# Fitting a nanobody to the helices and loops of an ASCH domain

The surface this nanobody covers is a patch of two helical segments and their neighboring loops, rich in leucine and phenylalanine, with two aspartates on one helix and a lysine on the other. It belongs to an ASCH domain-containing protein from Bacteroidota.

Target sequence: MKALSIKQPWASLIAYGIKDIENRTWKTKFRGRIYIHASGKPSFNNLTLGLSNDQIDYVFLKTEFPLLTKDIFYSKSAIIGEVDIVDCMINHPSIWAEKTETSAGYPIKHIIYNWVLANAVIYDEPILNVKGKLSLWEYETVL

Starting nanobody: QVQLVESGGGLVQPGRSLRLSCAASGYSLSKFPMAWYRQAPGKQRELVASIGVRGKTKYADSVKGRFTISRDNGKNTVYLQMNSLKPEDTAVYYCNVVFLDYWGQGTQVTVSS

Co-folded model of the target and the binder:
């Protein structure tokens, strides 16, 4: 099954079903189920999550009361869950969608594609010690 | 360095009230959800109350209707108003920046006759 490597906190936010968009500078025609791979390096530090105030508030509202801890963002180098890629578009209305500037009659210069996600599942037991790869990549589970 | 300092704890009789404060230095609280936790002797630390960036609050069932979390961004401070205190509220109370690993030292609350 295909996997996508994603930095924290984004990987966990997707796996918990809180974040419904993955922002990429490249378009995909792929539709279907993928593994969510939390990459080795997070995009945040002890002083910031790298989220806007509206996004932080949304995470707070959507996170179940016992899970209001930073520990949900600390998985790394691991397959933590699964999600469906259901669409790929620009300027999705989600608070998670990075926007592409558009003007009528002008070329779009800097495109941010919003990969639309659905049916996220987080694993009780992550698959640890998995090295990430670029793009959509094949991961085979050893049984 | 970021520091969180809890205050306002003490010994009180059942049915009385206390107000806890959590003041921050080296860091602005206004952009983050905040929480109060408590830990009684021999028990795990439990989440008591939390407040979002825009003021939405959440409470443990054991304190709903008795405790109120609030924030004053001008004073860089978070409060826990504790009314109708019970002996089972006896614990060390900690404030925390939700989703980050910043904790205060705690303040003792003892509810006893």

All structures and outcomes here come from comparing computed predictions, not from measurement. Numbering is sequential along each chain and follows no antibody scheme. Replacements are always in the binder.

At the start, binder Phe99, in the third binding loop (CDR3), nestles among target Leu49, Val59, Phe60, Leu68 and Phe73. Binder Arg54 and Asp101 form salt bridges with target Asp54 and Lys70, respectively. This design is the first running best.

## Trial 1

Glutamine in place of Lys31, glutamate in place of Phe99 and histidine in place of Tyr102 come out far behind in the prediction. No reliable pose emerges. A charge in the hydrophobic cluster around position 99 is a plausible cause, though the other replacements may contribute.

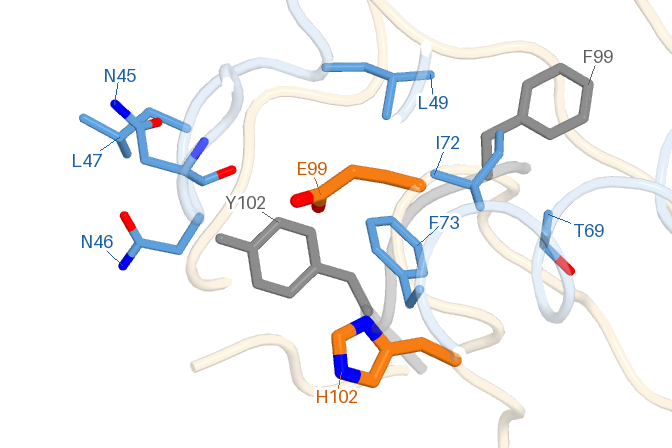
Glutamate in place of Phe99 and histidine in place of Tyr102 near target Asn46, Leu49 and Phe73, with old side chains gray, new ones orange and target residues blue. Each close-up shows one of several predicted models, with close polar atoms joined by dashes; the discussion ignores those that don't recur across predictions.

## Trial 2

The calculation disfavors leucine in place of Pro33, glycine in place of Asp101 and glutamate in place of Tyr102. Leu33 keeps proline's contacts with target Ile56 and Phe60. CDR3, however, loses its salt bridge to target Lys70 and tyrosine's hold on target Asn46 and Leu47, which may explain the setback.

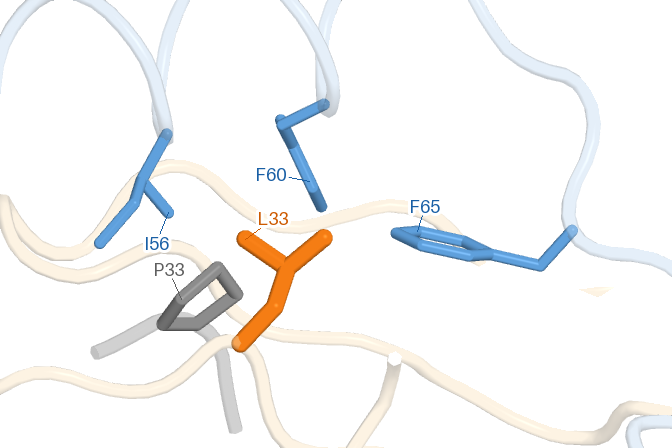
Leucine in place of Pro33, beside target Ile56, Phe60 and Phe65.

## Trial 3

With leucine in place of Phe32, threonine in place of Arg54 and methionine in place of Asp101, the design comes out behind. Thr54 hydrogen-bonds to target Asp57 and Met101 meets target Thr69, but these neutral residues apparently cannot make up for two lost salt bridges. The pose also shifts.

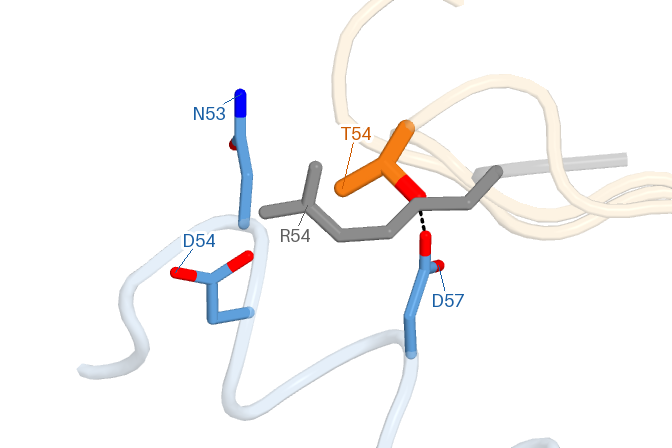
Threonine in place of Arg54, with target Asn53, Asp54 and Asp57.

## Trial 4

Tryptophan in place of Pro33 and serine in place of Asp101 are disfavored. The large CDR1 ring reaches target Val59, Phe60, Thr63 and Leu68, while binder Ser50 and Phe99 lose target Phe60, suggesting that it crowds its neighbors. Ser101 touches target Tyr74 but forfeits the salt bridge.

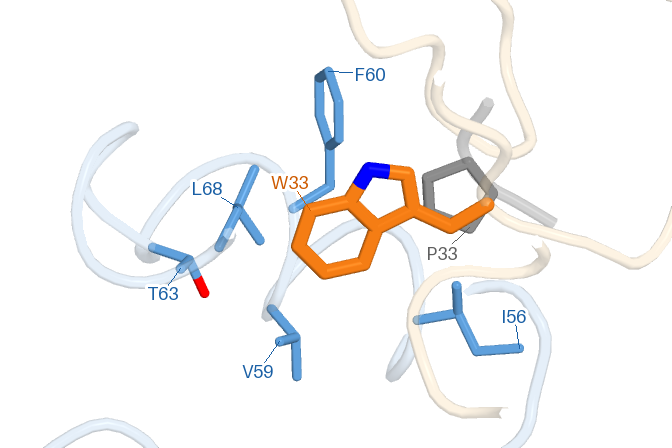
Tryptophan in place of Pro33, near target Val59, Phe60 and Leu68.

## Trial 5

Histidine in place of Ser50, leucine in place of Phe99 and phenylalanine in place of Leu100 fall far behind. The original residues cover target Phe60 and Leu49. Reshaping all three may spoil that fit, but the new pose is too uncertain to show how.

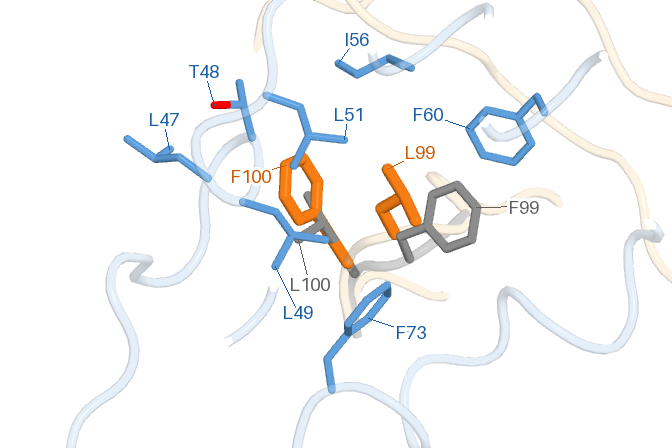
Leucine in place of Phe99 and phenylalanine in place of Leu100, with target Leu49, Phe60 and Phe73.

## Trial 6

The prediction puts isoleucine in place of Ser50 and leucine in place of Tyr59, both in CDR2, behind the running best. Position 59 stays marginal, while Ile50 extends from target Phe60 to Phe65 and Leu68. Its bulk may displace other contacts: binder Val98 leaves target Leu68, and binder Tyr37 loses its hydrogen bond to that residue's backbone.

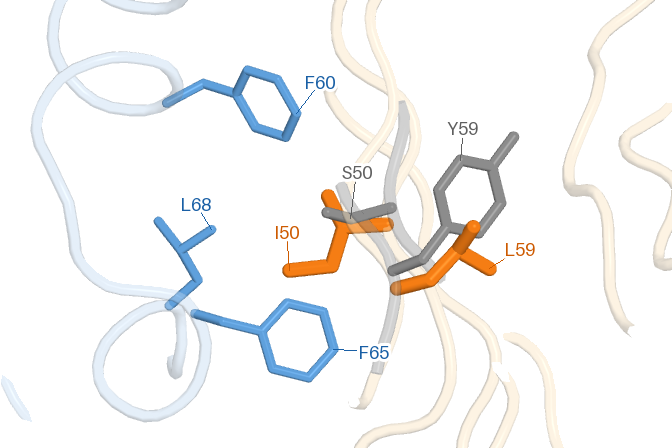
Isoleucine in place of Ser50 and leucine in place of Tyr59, with target Phe60, Phe65 and Leu68.

## Trial 7

Isoleucine in place of Lys31 and phenylalanine in place of Ile51 come out behind. Before and after, position 31 only grazes target Asn53 and Ile56, and position 51 target Phe60. The contacts do not explain the result.

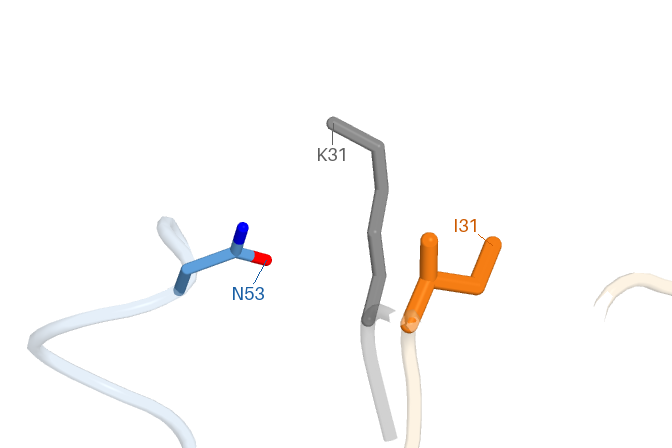
Isoleucine in place of Lys31, near target Asn53.

## Trial 8

Alanine in place of Ser50 with proline in place of Phe99 is disfavored by the calculation. Ala50 still meets target Phe60, but Pro99 retains only target Leu49 and Phe73, probably leaving the hydrophobic cluster underfilled.

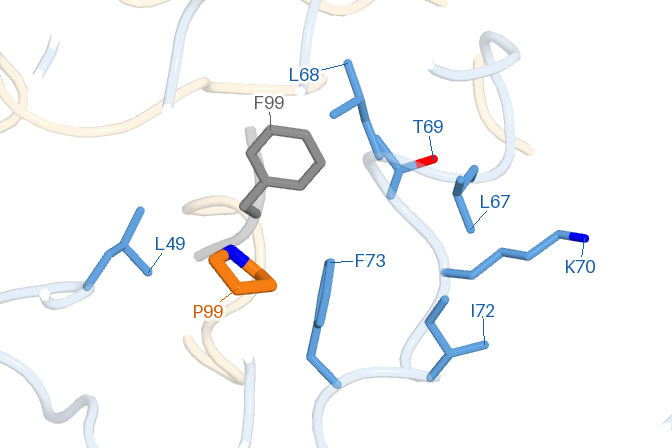
Proline in place of Phe99, with target Leu49, Leu68 and Phe73.

## Trial 9

Asparagine in place of Ser50 and phenylalanine in place of Tyr102 come out about level and are not kept. Asn50 adds contact with target Phe65. Phe102 still lies against target Asn46 and Leu47 but, lacking a hydroxyl, loses the hydrogen bond to the Asn46 backbone. These changes may be minor or may cancel.

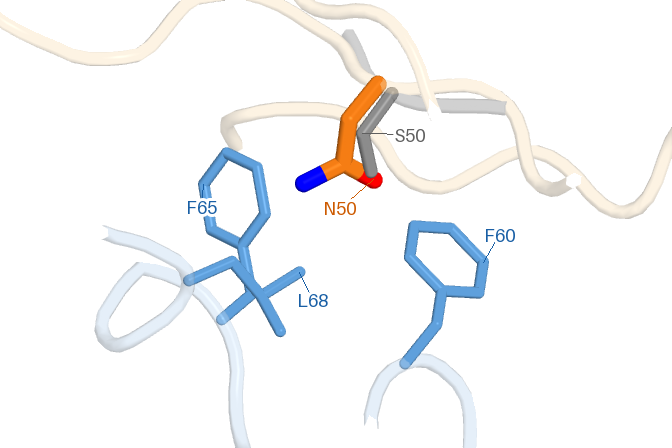
Asparagine in place of Ser50, beside target Phe60, Phe65 and Leu68.

## Trial 10

The calculation strongly disfavors lysine in place of Gly52 with glutamate in place of both Tyr59 and Tyr102. The binder cannot be placed with confidence. Gly52 lies near target Asp57 and Phe60, perhaps with little room for lysine, and Glu102 removes a ring that rests on target Leu47.

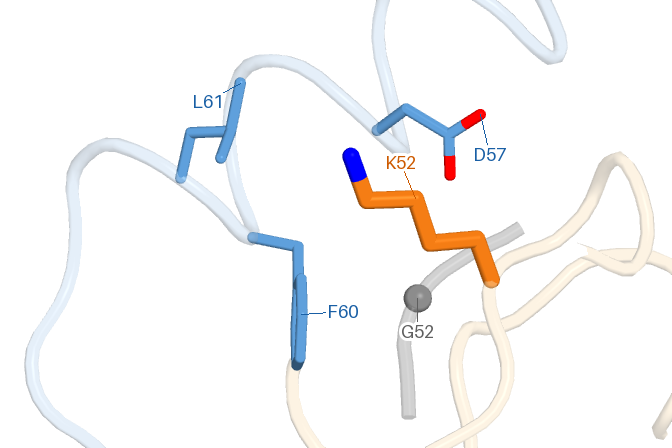
Lysine in place of Gly52, with target Asp57, Phe60 and Leu61.

## Trial 11

Isoleucine in place of Val53 and tryptophan in place of Phe99 come out ahead, and both enter the running best. Where Val53 offers a backbone hydrogen bond to target Asp57, Ile53 lies along the target helix at Asn53, Ile56 and Asp57. Trp99 meets the same cluster as phenylalanine with a larger ring. Fuller packing at either site could account for the gain.

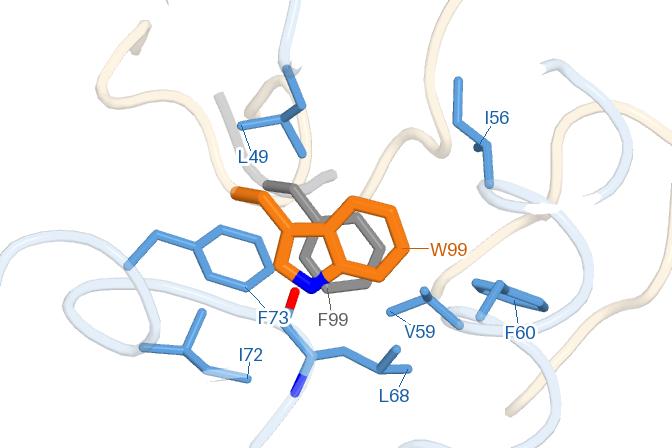
Tryptophan in place of Phe99, among target Leu49, Val59, Phe60, Leu68 and Phe73.

## Trial 12

In CDR1, tryptophan in place of Tyr27, leucine in place of Phe32 and glutamine in place of Pro33 are disfavored. Positions 27 and 33 keep their partners, but Leu32 gives up target Thr48 and Leu49, and binder Trp99 loses target Phe60. Removing proline's rigidity may unsettle the loop.

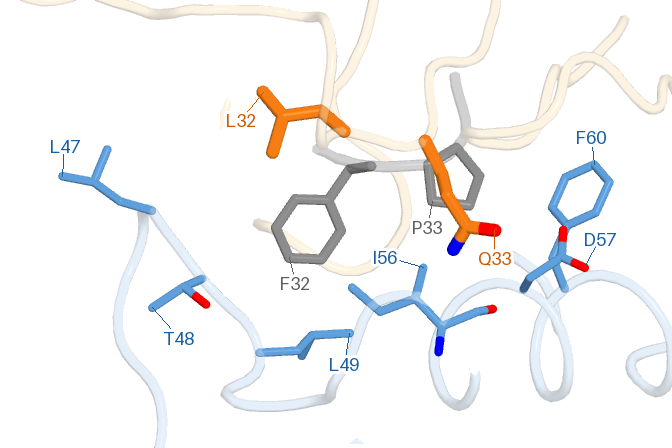
Glutamine in place of Pro33 and leucine in place of Phe32, with target Thr48, Leu49, Ile56 and Phe60.

## Trial 13

Alanine in place of Lys56 and serine in place of Leu100 leave the prediction essentially unchanged, so the running best stands. The shorter side chains let go of target Leu61 and Leu49, respectively, suggesting that neither contact is essential.

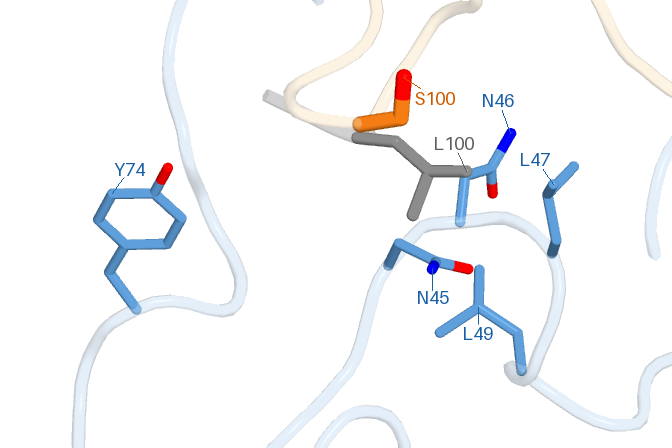
Serine in place of Leu100, near target Asn46, Leu47 and Leu49.

## Trial 14

With leucine in place of Arg54 and phenylalanine in place of Trp99, the design falls behind. Leu54 still touches target Asp57 but cannot reproduce arginine's salt bridges to target Asp54 and Asp57. Phe99 keeps the same partners with a smaller ring. Lost charge, lost bulk or both may be responsible.

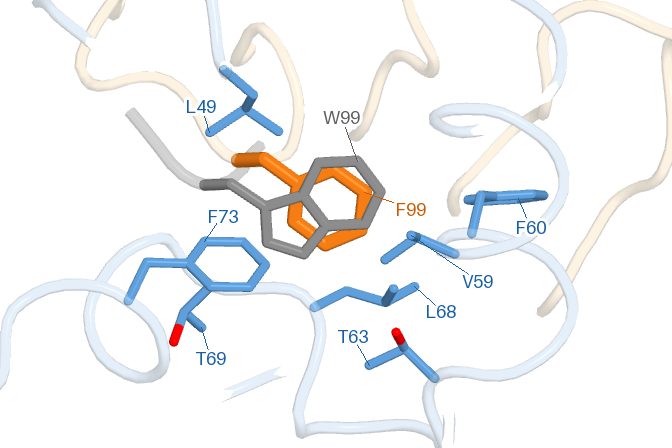
Phenylalanine in place of Trp99, among target Leu49, Phe60, Leu68 and Phe73.

## Trial 15

Tyrosine in place of Pro33 and aspartate in place of Lys58 come out far behind, without a dependable pose. Lys58 in CDR2 hydrogen-bonds to the backbone of target Phe60 and Thr63, a donor role aspartate cannot fill. Tyrosine may also crowd target Phe60.

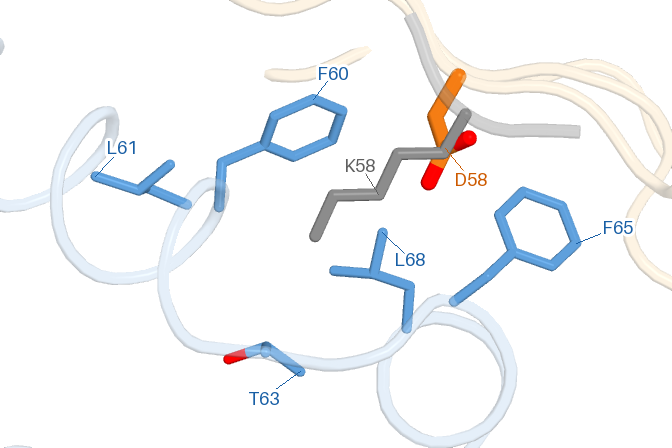
Aspartate in place of Lys58, with target Phe60, Thr63 and Phe65.

## Trial 16

The calculation favors histidine in place of Lys31, leucine in place of Phe32 and serine in place of Leu100, and all are carried forward. Lys31 hardly reaches the target, whereas His31 rests against target Asn53 and hydrogen-bonds to it. Leu32 trades target Leu49 for Leu47, and Ser100 makes only glancing contact. Since Leu32 and Ser100 appear earlier without a gain, histidine is a plausible contributor, but no trial isolates it.

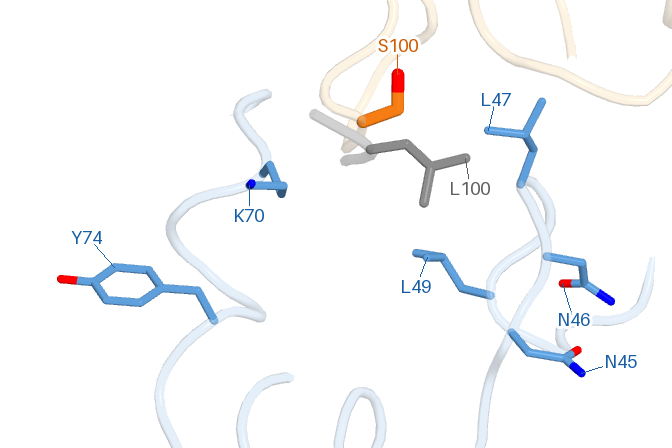
Serine in place of Leu100, near target Leu47, Leu49 and Lys70.

## Trial 17

Lysine in place of Arg54 and proline in place of Tyr59 come out ahead and join the running best. Lys54 keeps the salt bridge to target Asp54, though not to Asp57, and Pro59 drops a faint contact with target Phe65. Binder Trp99 gains hydrogen bonds to the backbone of target Leu67 and Leu68, while binder Tyr37 exchanges its bond to target Leu68 for packing against Phe65. The benefit may therefore be indirect.

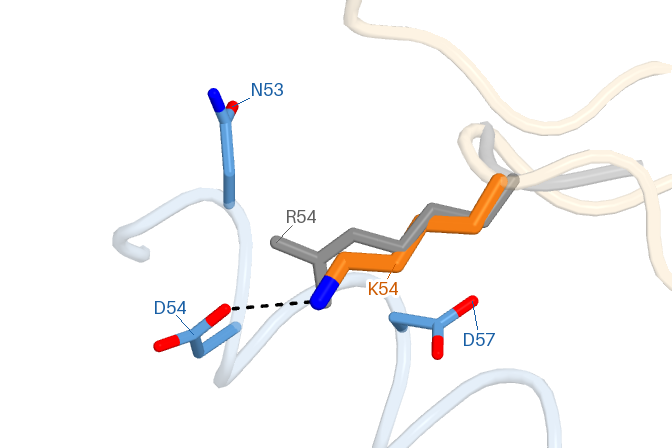
Lysine in place of Arg54, beside target Asn53, Asp54 and Asp57.

## The overall best design

The design from trial 17 comes out far ahead of the start, with a confidently predicted interface. It carries His31, Leu32, Ile53, Lys54, Pro59, Trp99 and Ser100.

Final sequence: QVQLVESGGGLVQPGRSLRLSCAASGYSLSHLPMAWYRQAPGKQRELVASIGIKGKTKPADSVKGRFTISRDNGKNTVYLQMNSLKPEDTAVYYCNVVWSDYWGQGTQVTVSS

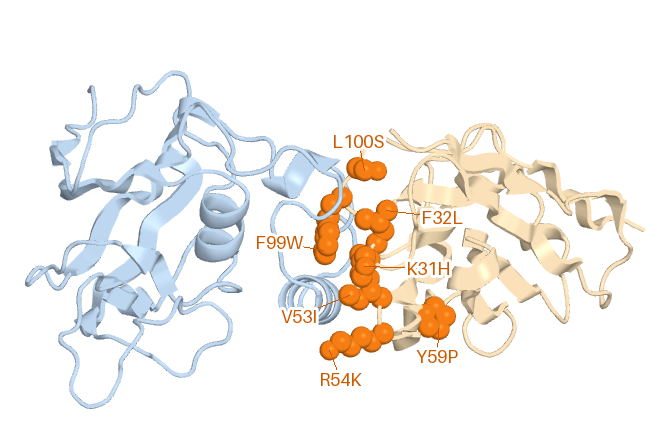
The final complex, with the target pale blue, the binder pale orange and side chains that differ from the start as orange spheres.

## What this target wants

The predictions favor a large aromatic at binder position 99, filling the cluster of target Leu49, Val59, Phe60, Leu68 and Phe73. Around target Phe60, they favor keeping binder Pro33, a compact polar residue at 50, and Lys58 as a hydrogen-bond donor. Along the target helix from Asn53 to Asp57, the favored combination is a hydrogen-bonding residue at binder position 31, a branched hydrophobe at 53 and a positive charge at 54. Binder Asp101 faces target Lys70, and an aromatic at 102 covers target Leu47, while position 100 can be small.

Because replacements always come in groups, what to avoid is also an inference. The calculation disfavors designs with a nonaromatic residue at 99, a larger one at 33, a neutral one at 54 or 101, or an acidic one at 58 or 102.